# Fitting an antibody to Idiomarina LolB

The surface this antibody Fv covers on LolB, an outer-membrane lipoprotein from Idiomarina, spans strands, a helix and nearby loops, mixing aromatic and charged side chains. All structures and outcomes here are computed, and none has been confirmed by experiment.

Target sequence: MIQRRLFWVYLVVITSLTGCALPTPSEQASSTEVNQRIIDAHQQKLEQLQQWSLSGRMAVIQKQNKERDSFYINWHYQPHQQVIRFSHPLKGQLAKLTVDDSGALLTDSDDQERWAPSADALLYRLLGAAVPFEQLHHWVLGRKTNSLKSVSYHKDGTLAQSTIFHRGQNWQLNWFYDQDKVQTVTLPEQIHLESPVLLIKVQVNEWQ

Starting antibody: VH: EVQLVESGGGLVKPGGSLKLSCAASGFTIGNHFMSWVRQTPEKRLEWVAMIHRRQDFLYYPDSVKGRFTISRDNAKNTLYLQMSSLRSEDTAMYYCARGKKSPYFDYWGQGTLVTVSA VL: DIQMTQSPASQSASLGESVTITCLASQTISSRLAWYQQKPGKSPQLLIYAASNLADGVPSRFSGSGSGTKFSFKISSLQAEDFVSYYCQQYSWDPLTFGGGTKLEIK

Backbone model:
Amino acid sequence: MIQRRLFWVYLVVITSLTGCALPTPSEQASSTEVNQRIIDAHQQKLEQLQQWSLSGRMAVIQKQNKERDSFYINWHYQPHQQVIRFSHPLKGQLAKLTVDDSGALLTDSDDQERWAPSADALLYRLLGAAVPFEQLHHWVLGRKTNSLKSVSYHKDGTLAQSTIFHRGQNWQLNWFYDQDKVQTVTLPEQIHLESPVLLIKVQVNEWQ
Amino acid sequence: EVQLVESGGGLVKPGGSLKLSCAASGFTIGNHFMSWVRQTPEKRLEWVAMIHRRQDFLYYPDSVKGRFTISRDNAKNTLYLQMSSLRSEDTAMYYCARGKKSPYFDYWGQGTLVTVSA
Amino acid sequence: DIQMTQSPASQSASLGESVTITCLASQTISSRLAWYQQKPGKSPQLLIYAASNLADGVPSRFSGSGSGTKFSFKISSLQAEDFVSYYCQQYSWDPLTFGGGTKLEIK
Repeated sequence: MIQRRLFWVYLVVITSLTGCALPTPSEQASSTEVNQRIIDAHQQKLEQLQQWSLSGRMAVIQKQNKERDSFYINWHYQPHQQVIRFSHPLKGQLAKLTVDDSGALLTDSDDQERWAPSADALLYRLLGAAVPFEQLHHWVLGRKTNSLKSVSYHKDGTLAQSTIFHRGQNWQLNWFYDQDKVQTVTLPEQIHLESPVLLIKVQVNEWQ
Repeated sequence: EVQLVESGGGLVKPGGSLKLSCAASGFTIGNHFMSWVRQTPEKRLEWVAMIHRRQDFLYYPDSVKGRFTISRDNAKNTLYLQMSSLRSEDTAMYYCARGKKSPYFDYWGQGTLVTVSA
Repeated sequence: DIQMTQSPASQSASLGESVTITCLASQTISSRLAWYQQKPGKSPQLLIYAASNLADGVPSRFSGSGSGTKFSFKISSLQAEDFVSYYCQQYSWDPLTFGGGTKLEIK
């Protein structure tokens, strides 16, 4: 029914105008024969990135009903503080998330605030979803964390796939890179976090 | 110089009510995480309420939610715990505790004893 | 809720020895773990925050380590005043939760 889609257009207009779908990333073969020295050298370069900014898009897909929300993001990271601004081209800034040593604070477009002791606790309280957000600032760089299991790599030593167990759920992680781009430090172009009920995609448009 | 002094404990019957106070000195209570933490007769520590440092966000475990209310009076620099529908399981030493930057507790009061029995 | 499993529940040791106490979290708490000392008849006192940072005025014989789900607390060169109780506490998730405690006794 065409008019039922129009009801969702008011909710989906916020997300659909930021992009109906993120670009489909190129699939890269993972390898079981990657030299550990190549992996370690790349990870060491990534450890030097202590402060950065990311502009891009995020999509959140609920797998049961296939509902999709997408937004522009501006993510500013430094040690002990990160700020993510979520926005929509028609409505402007939707929300701001600040994560620091005191916890996580979300400020919405009506200036109402929500707080929790950690970002993961905040997202669980607000969304009912056990999202492993606290480590995401590592994963958007392609940086390995001790929590990752069943890790595989692309031929150039970049992270390809992994799993994590978080609050009773298994998450599949996938990293996608622009193979035609020459970079001093190779960084992901898109990252997927997938559970049985949720798929989160982060598209990077620009690093700073 | 930081001091926390609890008061208002005592003996109360099951189903009764009690209001605890915590007078703070040496710091401004509204700028800090403030909590009530109790210690049972078995020496287990249980967090029972928290108020956020700059916003009046209130947090409780399920065991006391709906029965306990944390509040503060910034003008009196005093933290409160209103307890109602008290049970024998609520018998404990109740401590007022401060969290400066995060909700770990860098200062504790001496405690006030609450005994719930017939 | 995050369950904090603290072990051992009690331990005997001699003056000058070192002891290690562990806490296991049922879910990752990053490094948001604190350790407290409690002397008989007194309120708890903060020793360590953020898993490894000594609180002001705490002697250097106390140390902490760990992240994620497994944490250790160590006392080197035990002194007479150290034979008291110790508790861990996570502050990553509400509700805030404590370990069951460890009573340290002199041999």

H: and L: mark the antibody's heavy and light chains, and unprefixed residues belong to LolB. Numbering runs sequentially along each chain. Each round alters the best design so far, called the reference.

## CDR-L3 and the heavy-chain loops

Does changing L:serine 92 to isoleucine make a stronger or weaker binder? Far weaker, by prediction. The backbone of L:Ser92 hydrogen-bonds to Ser118, but with isoleucine the antibody cannot be placed reliably. A side chain that branches so near the backbone may fit CDR-L3 poorly.

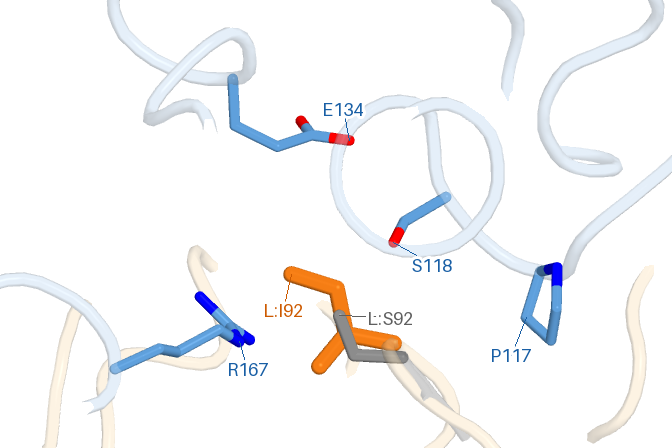
L:serine 92 (gray) to isoleucine (orange), with target residues Pro117, Ser118, Glu134 and Arg167 in blue. Dashes in these pictures mark polar contacts in a single prediction; the text counts only contacts that most of the models share.

Which way does binding move on changing H:phenylalanine 33 to leucine? Predicted binding goes down. This CDR-H1 ring rests against Trp115, whereas leucine finds no lasting contact. H:His52 also loses its hydrogen bond to Trp115 and some light-chain packing disappears, suggesting that the ring helps seat the wider interface.

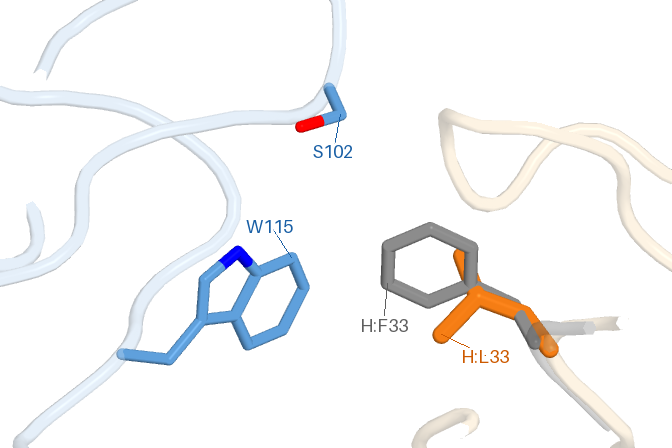
H:phenylalanine 33 to leucine, beside Ser102 and Trp115.

Does changing H:serine 102 to proline hurt? Yes, modelled binding suffers badly. The serine, in CDR-H3, hydrogen-bonds to the backbone of Asp101, while the variant yields no trustworthy arrangement. Proline cannot donate a hydrogen bond and restricts loop shape, and either could be responsible.

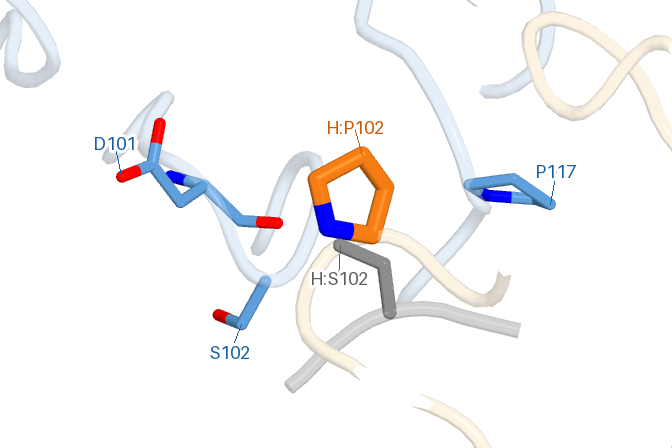
H:serine 102 to proline, near the target's Asp101, Ser102 and Pro117.

Does the variant taking H:phenylalanine 57 to valine outperform the reference? No, it is predicted to fall far short. The CDR-H2 ring lies across Leu105, Glu113, Arg114 and Trp115, while valine only grazes Glu113 and Trp115. H:Phe33 gains contact with Ser102, but L:Gln27 comes away from Arg167 and L:Arg32 from Ser118, so the cost may involve a broader shift.

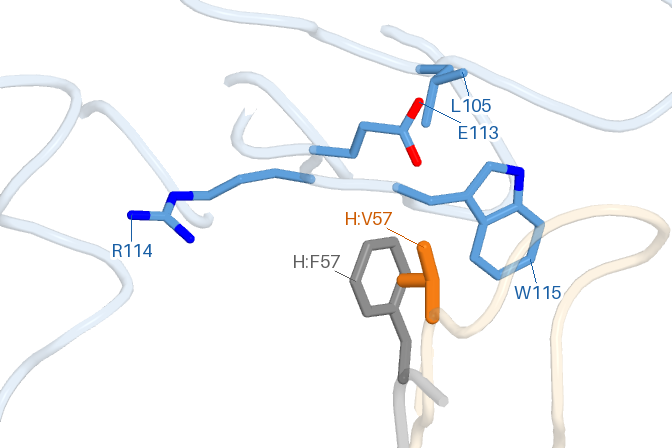
H:phenylalanine 57 to valine, with Leu105, Glu113, Arg114 and Trp115.

## The light chain around Glu134

Is binding stronger or weaker after changing L:serine 92 to phenylalanine? Stronger, by prediction, and this becomes the reference. The backbone hydrogen bond to Ser118 survives, and the ring adds packing against Ser118, Asp120 and Glu134. L:Ser30 now engages Glu134 and H:Phe33 reaches Ser102, although L:Arg32 loses its Ser118 contact and Glu134 salt bridge. Given the isoleucine result, shape seems to matter more than hydrophobicity alone.

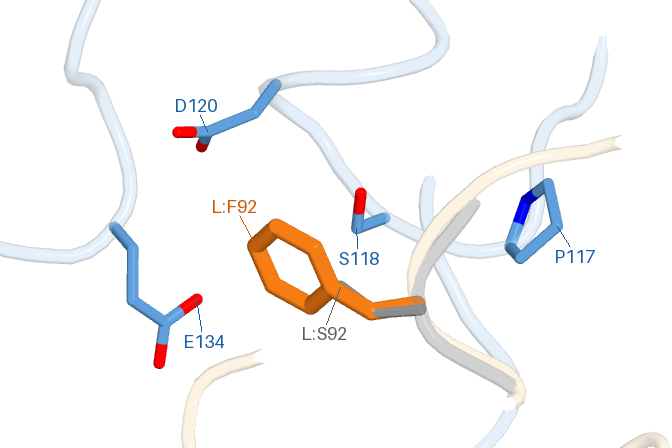
L:serine 92 to phenylalanine, among Pro117, Ser118, Asp120 and Glu134.

In which direction does changing L:serine 30 to tyrosine take binding? Upward in the prediction, so the change is kept. This CDR-L1 position gives up a hydrogen bond to Glu134 but now packs against both Glu134 and Gln135. L:Arg32 regains its Glu134 salt bridge while losing a hydrogen bond to the Asp101 backbone. Broader coverage and restored charge pairing plausibly outweigh the losses.

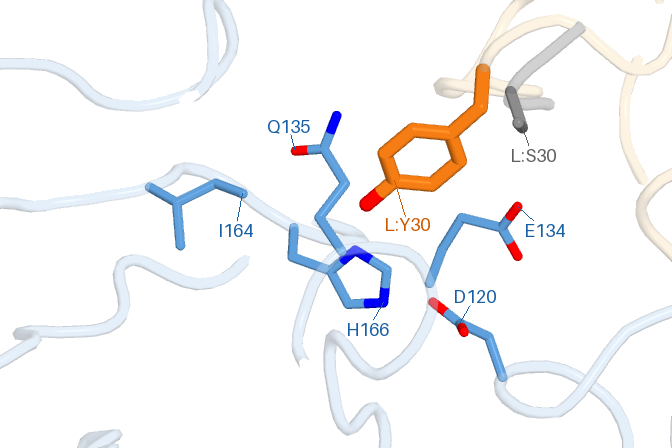
L:serine 30 to tyrosine, with Asp120, Glu134, Gln135 and His166.

Would changing L:serine 31 to lysine harm binding? No, the computed effect is essentially neutral, and the reference stands. Neither residue makes sustained contact with LolB, so the added charge appears to have no partner.

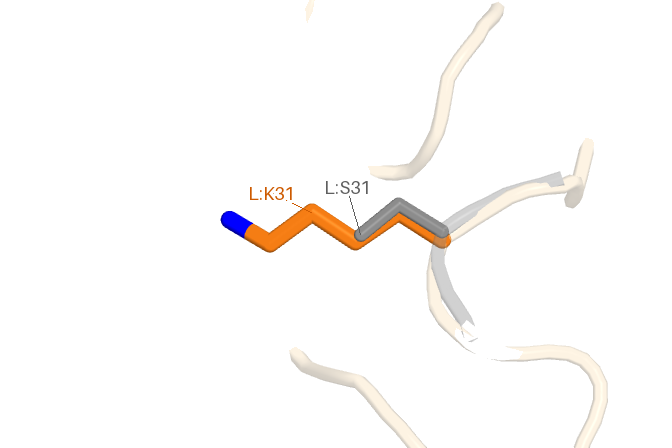
L:serine 31 to lysine, with no target residue close enough to draw.

## The Trp115 strand and surrounding loops

Does changing H:tyrosine 59 to leucine together with L:tyrosine 91 to arginine beat the reference? Yes, predicted binding improves, and both changes carry forward. H:Leu59 still presses against Trp115 but lacks tyrosine's hydrogen bond to that residue's backbone. Where L:Tyr91 only brushes Pro117, L:Arg91 hydrogen-bonds to the backbones of Asp101, Ser102 and Pro117, while L:Arg32 loses its bond to the Pro117 backbone. Arginine's several donors suit a cluster of carbonyls, but this round cannot apportion credit between the changes.

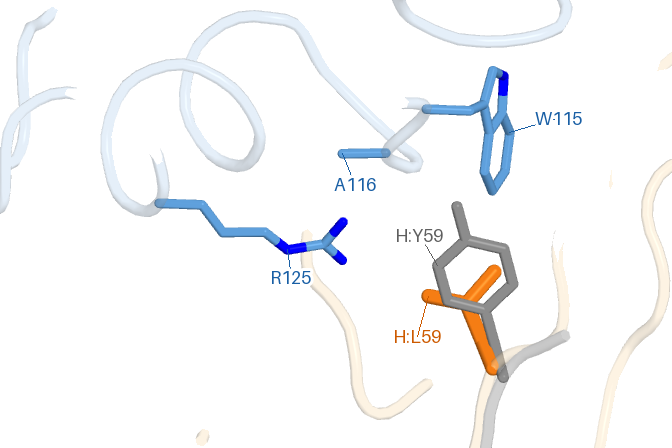
H:tyrosine 59 to leucine, beside Trp115, Ala116 and Arg125.

Does changing H:lysine 101 to histidine strengthen or weaken binding? Neither: it is predicted to be about on par, and lysine stays. Lysine skims Asp101 and Ser102, and histidine only Ser102, so little seems to be at stake.

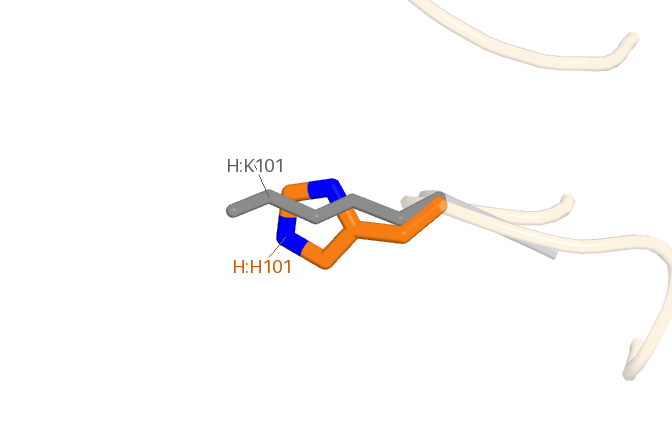
H:lysine 101 to histidine, shown without target residues.

Which way does binding go on changing H:phenylalanine 57 to lysine? Modelled binding declines. Lysine hydrogen-bonds to the Glu113 backbone and packs against Glu113 and Trp115, but loses Leu105 and Arg114. Partly burying a charge without a salt bridge may cost more than the new bond returns.

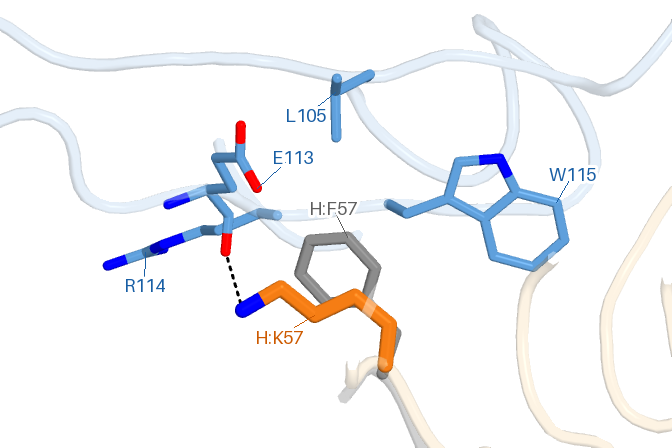
H:phenylalanine 57 to lysine, facing Leu105, Glu113, Arg114 and Trp115.

Does it hurt to change H:phenylalanine 57 to alanine? No, the prediction is essentially unchanged, and the reference keeps phenylalanine. Alanine scarcely reaches Trp115, while L:Tyr30 gains a hydrogen bond to Gln135 and L:Phe92 loses contact with Glu134. The ring thus looks dispensable in this reference. Valine's round uses the starting design, which may matter, but the contacts do not settle why the two differ so much.

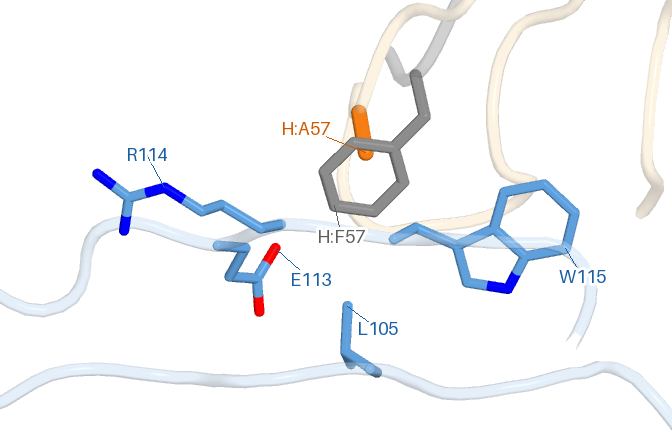
H:phenylalanine 57 to alanine, with Leu105, Glu113, Arg114 and Trp115.

## CDR-L1 and CDR-H2

Does changing L:tyrosine 30 to arginine improve on the reference? No, it is expected to bind far more weakly. Arginine meets Glu134 with packing, a salt bridge and a hydrogen bond to its backbone, but leaves Gln135. These contacts hardly explain so large a drop. Losing the ring while placing another positive charge near L:Arg32, already paired with Glu134, may contribute.

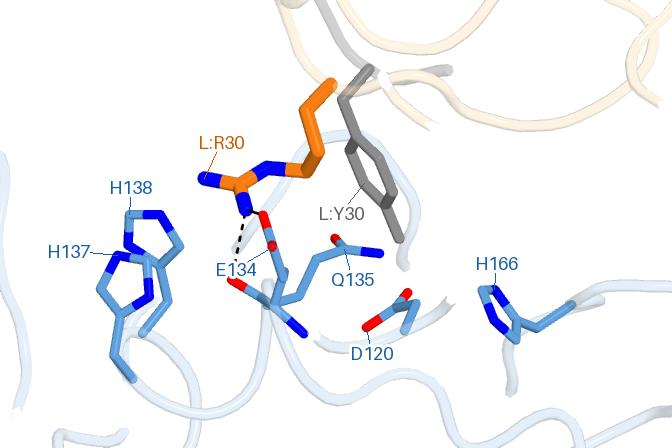
L:tyrosine 30 to arginine, near Asp120, Glu134, Gln135 and His166.

Is the antibody a stronger or weaker binder after changing H:glutamine 55 to tyrosine? Neither, by prediction, so glutamine remains. Glutamine has no consistent target contact, whereas tyrosine lies against Leu105 and Glu113. Extra packing on these strands apparently adds little.

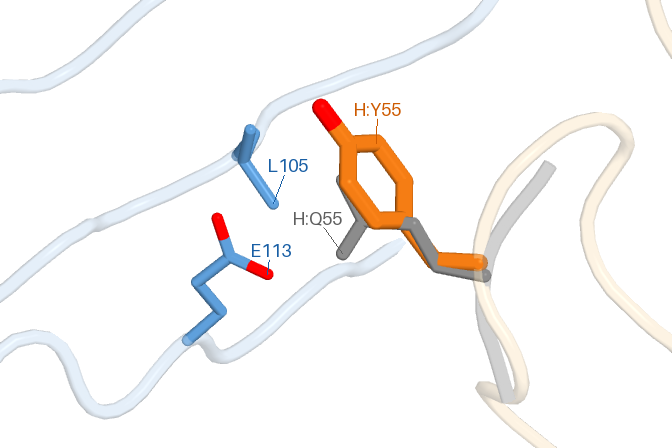
H:glutamine 55 to tyrosine, beside Leu105 and Glu113.

Where does binding move on changing H:phenylalanine 57 to methionine along with L:arginine 32 to tyrosine? Computed binding stays about level, and neither change is kept. Methionine covers the same strand residues as phenylalanine. L:Tyr32 replaces the Glu134 salt bridge with a hydrogen bond and packing, while L:Arg91 loses its bond to the Ser102 backbone. Both may be fair substitutes, or their effects may cancel.

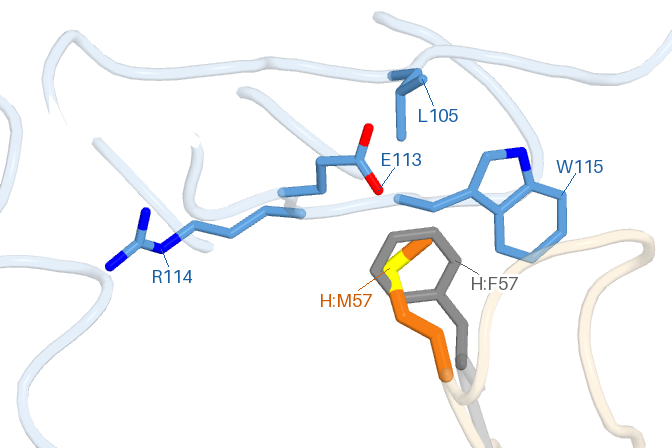
H:phenylalanine 57 to methionine, with Leu105, Glu113, Arg114 and Trp115.

## The whole interface

The best design, predicted to bind far better than the start, carries four changes: L:serine 92 to phenylalanine, L:serine 30 to tyrosine, H:tyrosine 59 to leucine and L:tyrosine 91 to arginine. Its interface is modelled with confidence.

Its sequence: VH: EVQLVESGGGLVKPGGSLKLSCAASGFTIGNHFMSWVRQTPEKRLEWVAMIHRRQDFLLYPDSVKGRFTISRDNAKNTLYLQMSSLRSEDTAMYYCARGKKSPYFDYWGQGTLVTVSA VL: DIQMTQSPASQSASLGESVTITCLASQTIYSRLAWYQQKPGKSPQLLIYAASNLADGVPSRFSGSGSGTKFSFKISSLQAEDFVSYYCQQRFWDPLTFGGGTKLEIK

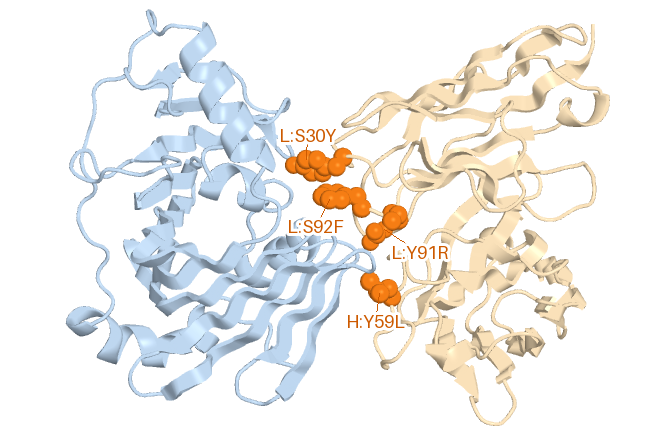
The whole complex, with LolB pale blue, the antibody pale orange and the changed side chains as orange spheres.

The predictions favor aromatic rings around Glu134, with L:Phe92 also covering Ser118 and Asp120, and L:Tyr30 reaching Gln135. They favor the ring of H:Phe33 on Trp115 and the small, hydrogen-bonding H:Ser102 at Asp101. Backbone-binding L:Arg91 and hydrophobic H:Leu59 are supported as a pair. L:Trp93 against the helix and L:Asp94 paired with Arg125 also form part of the interface, though no round tests them.

H:Phe57 can give way to alanine in the improved design, and L:Ser31, H:Gln55 and H:Lys101 each tolerate the one replacement tried. The predictions argue against branched L:Ile92 and H:Val57, nonaromatic H:Leu33 and rigid H:Pro102, all tested in the starting design. They also disfavor positively charged L:Arg30 and H:Lys57, even though each sits beside a target glutamate.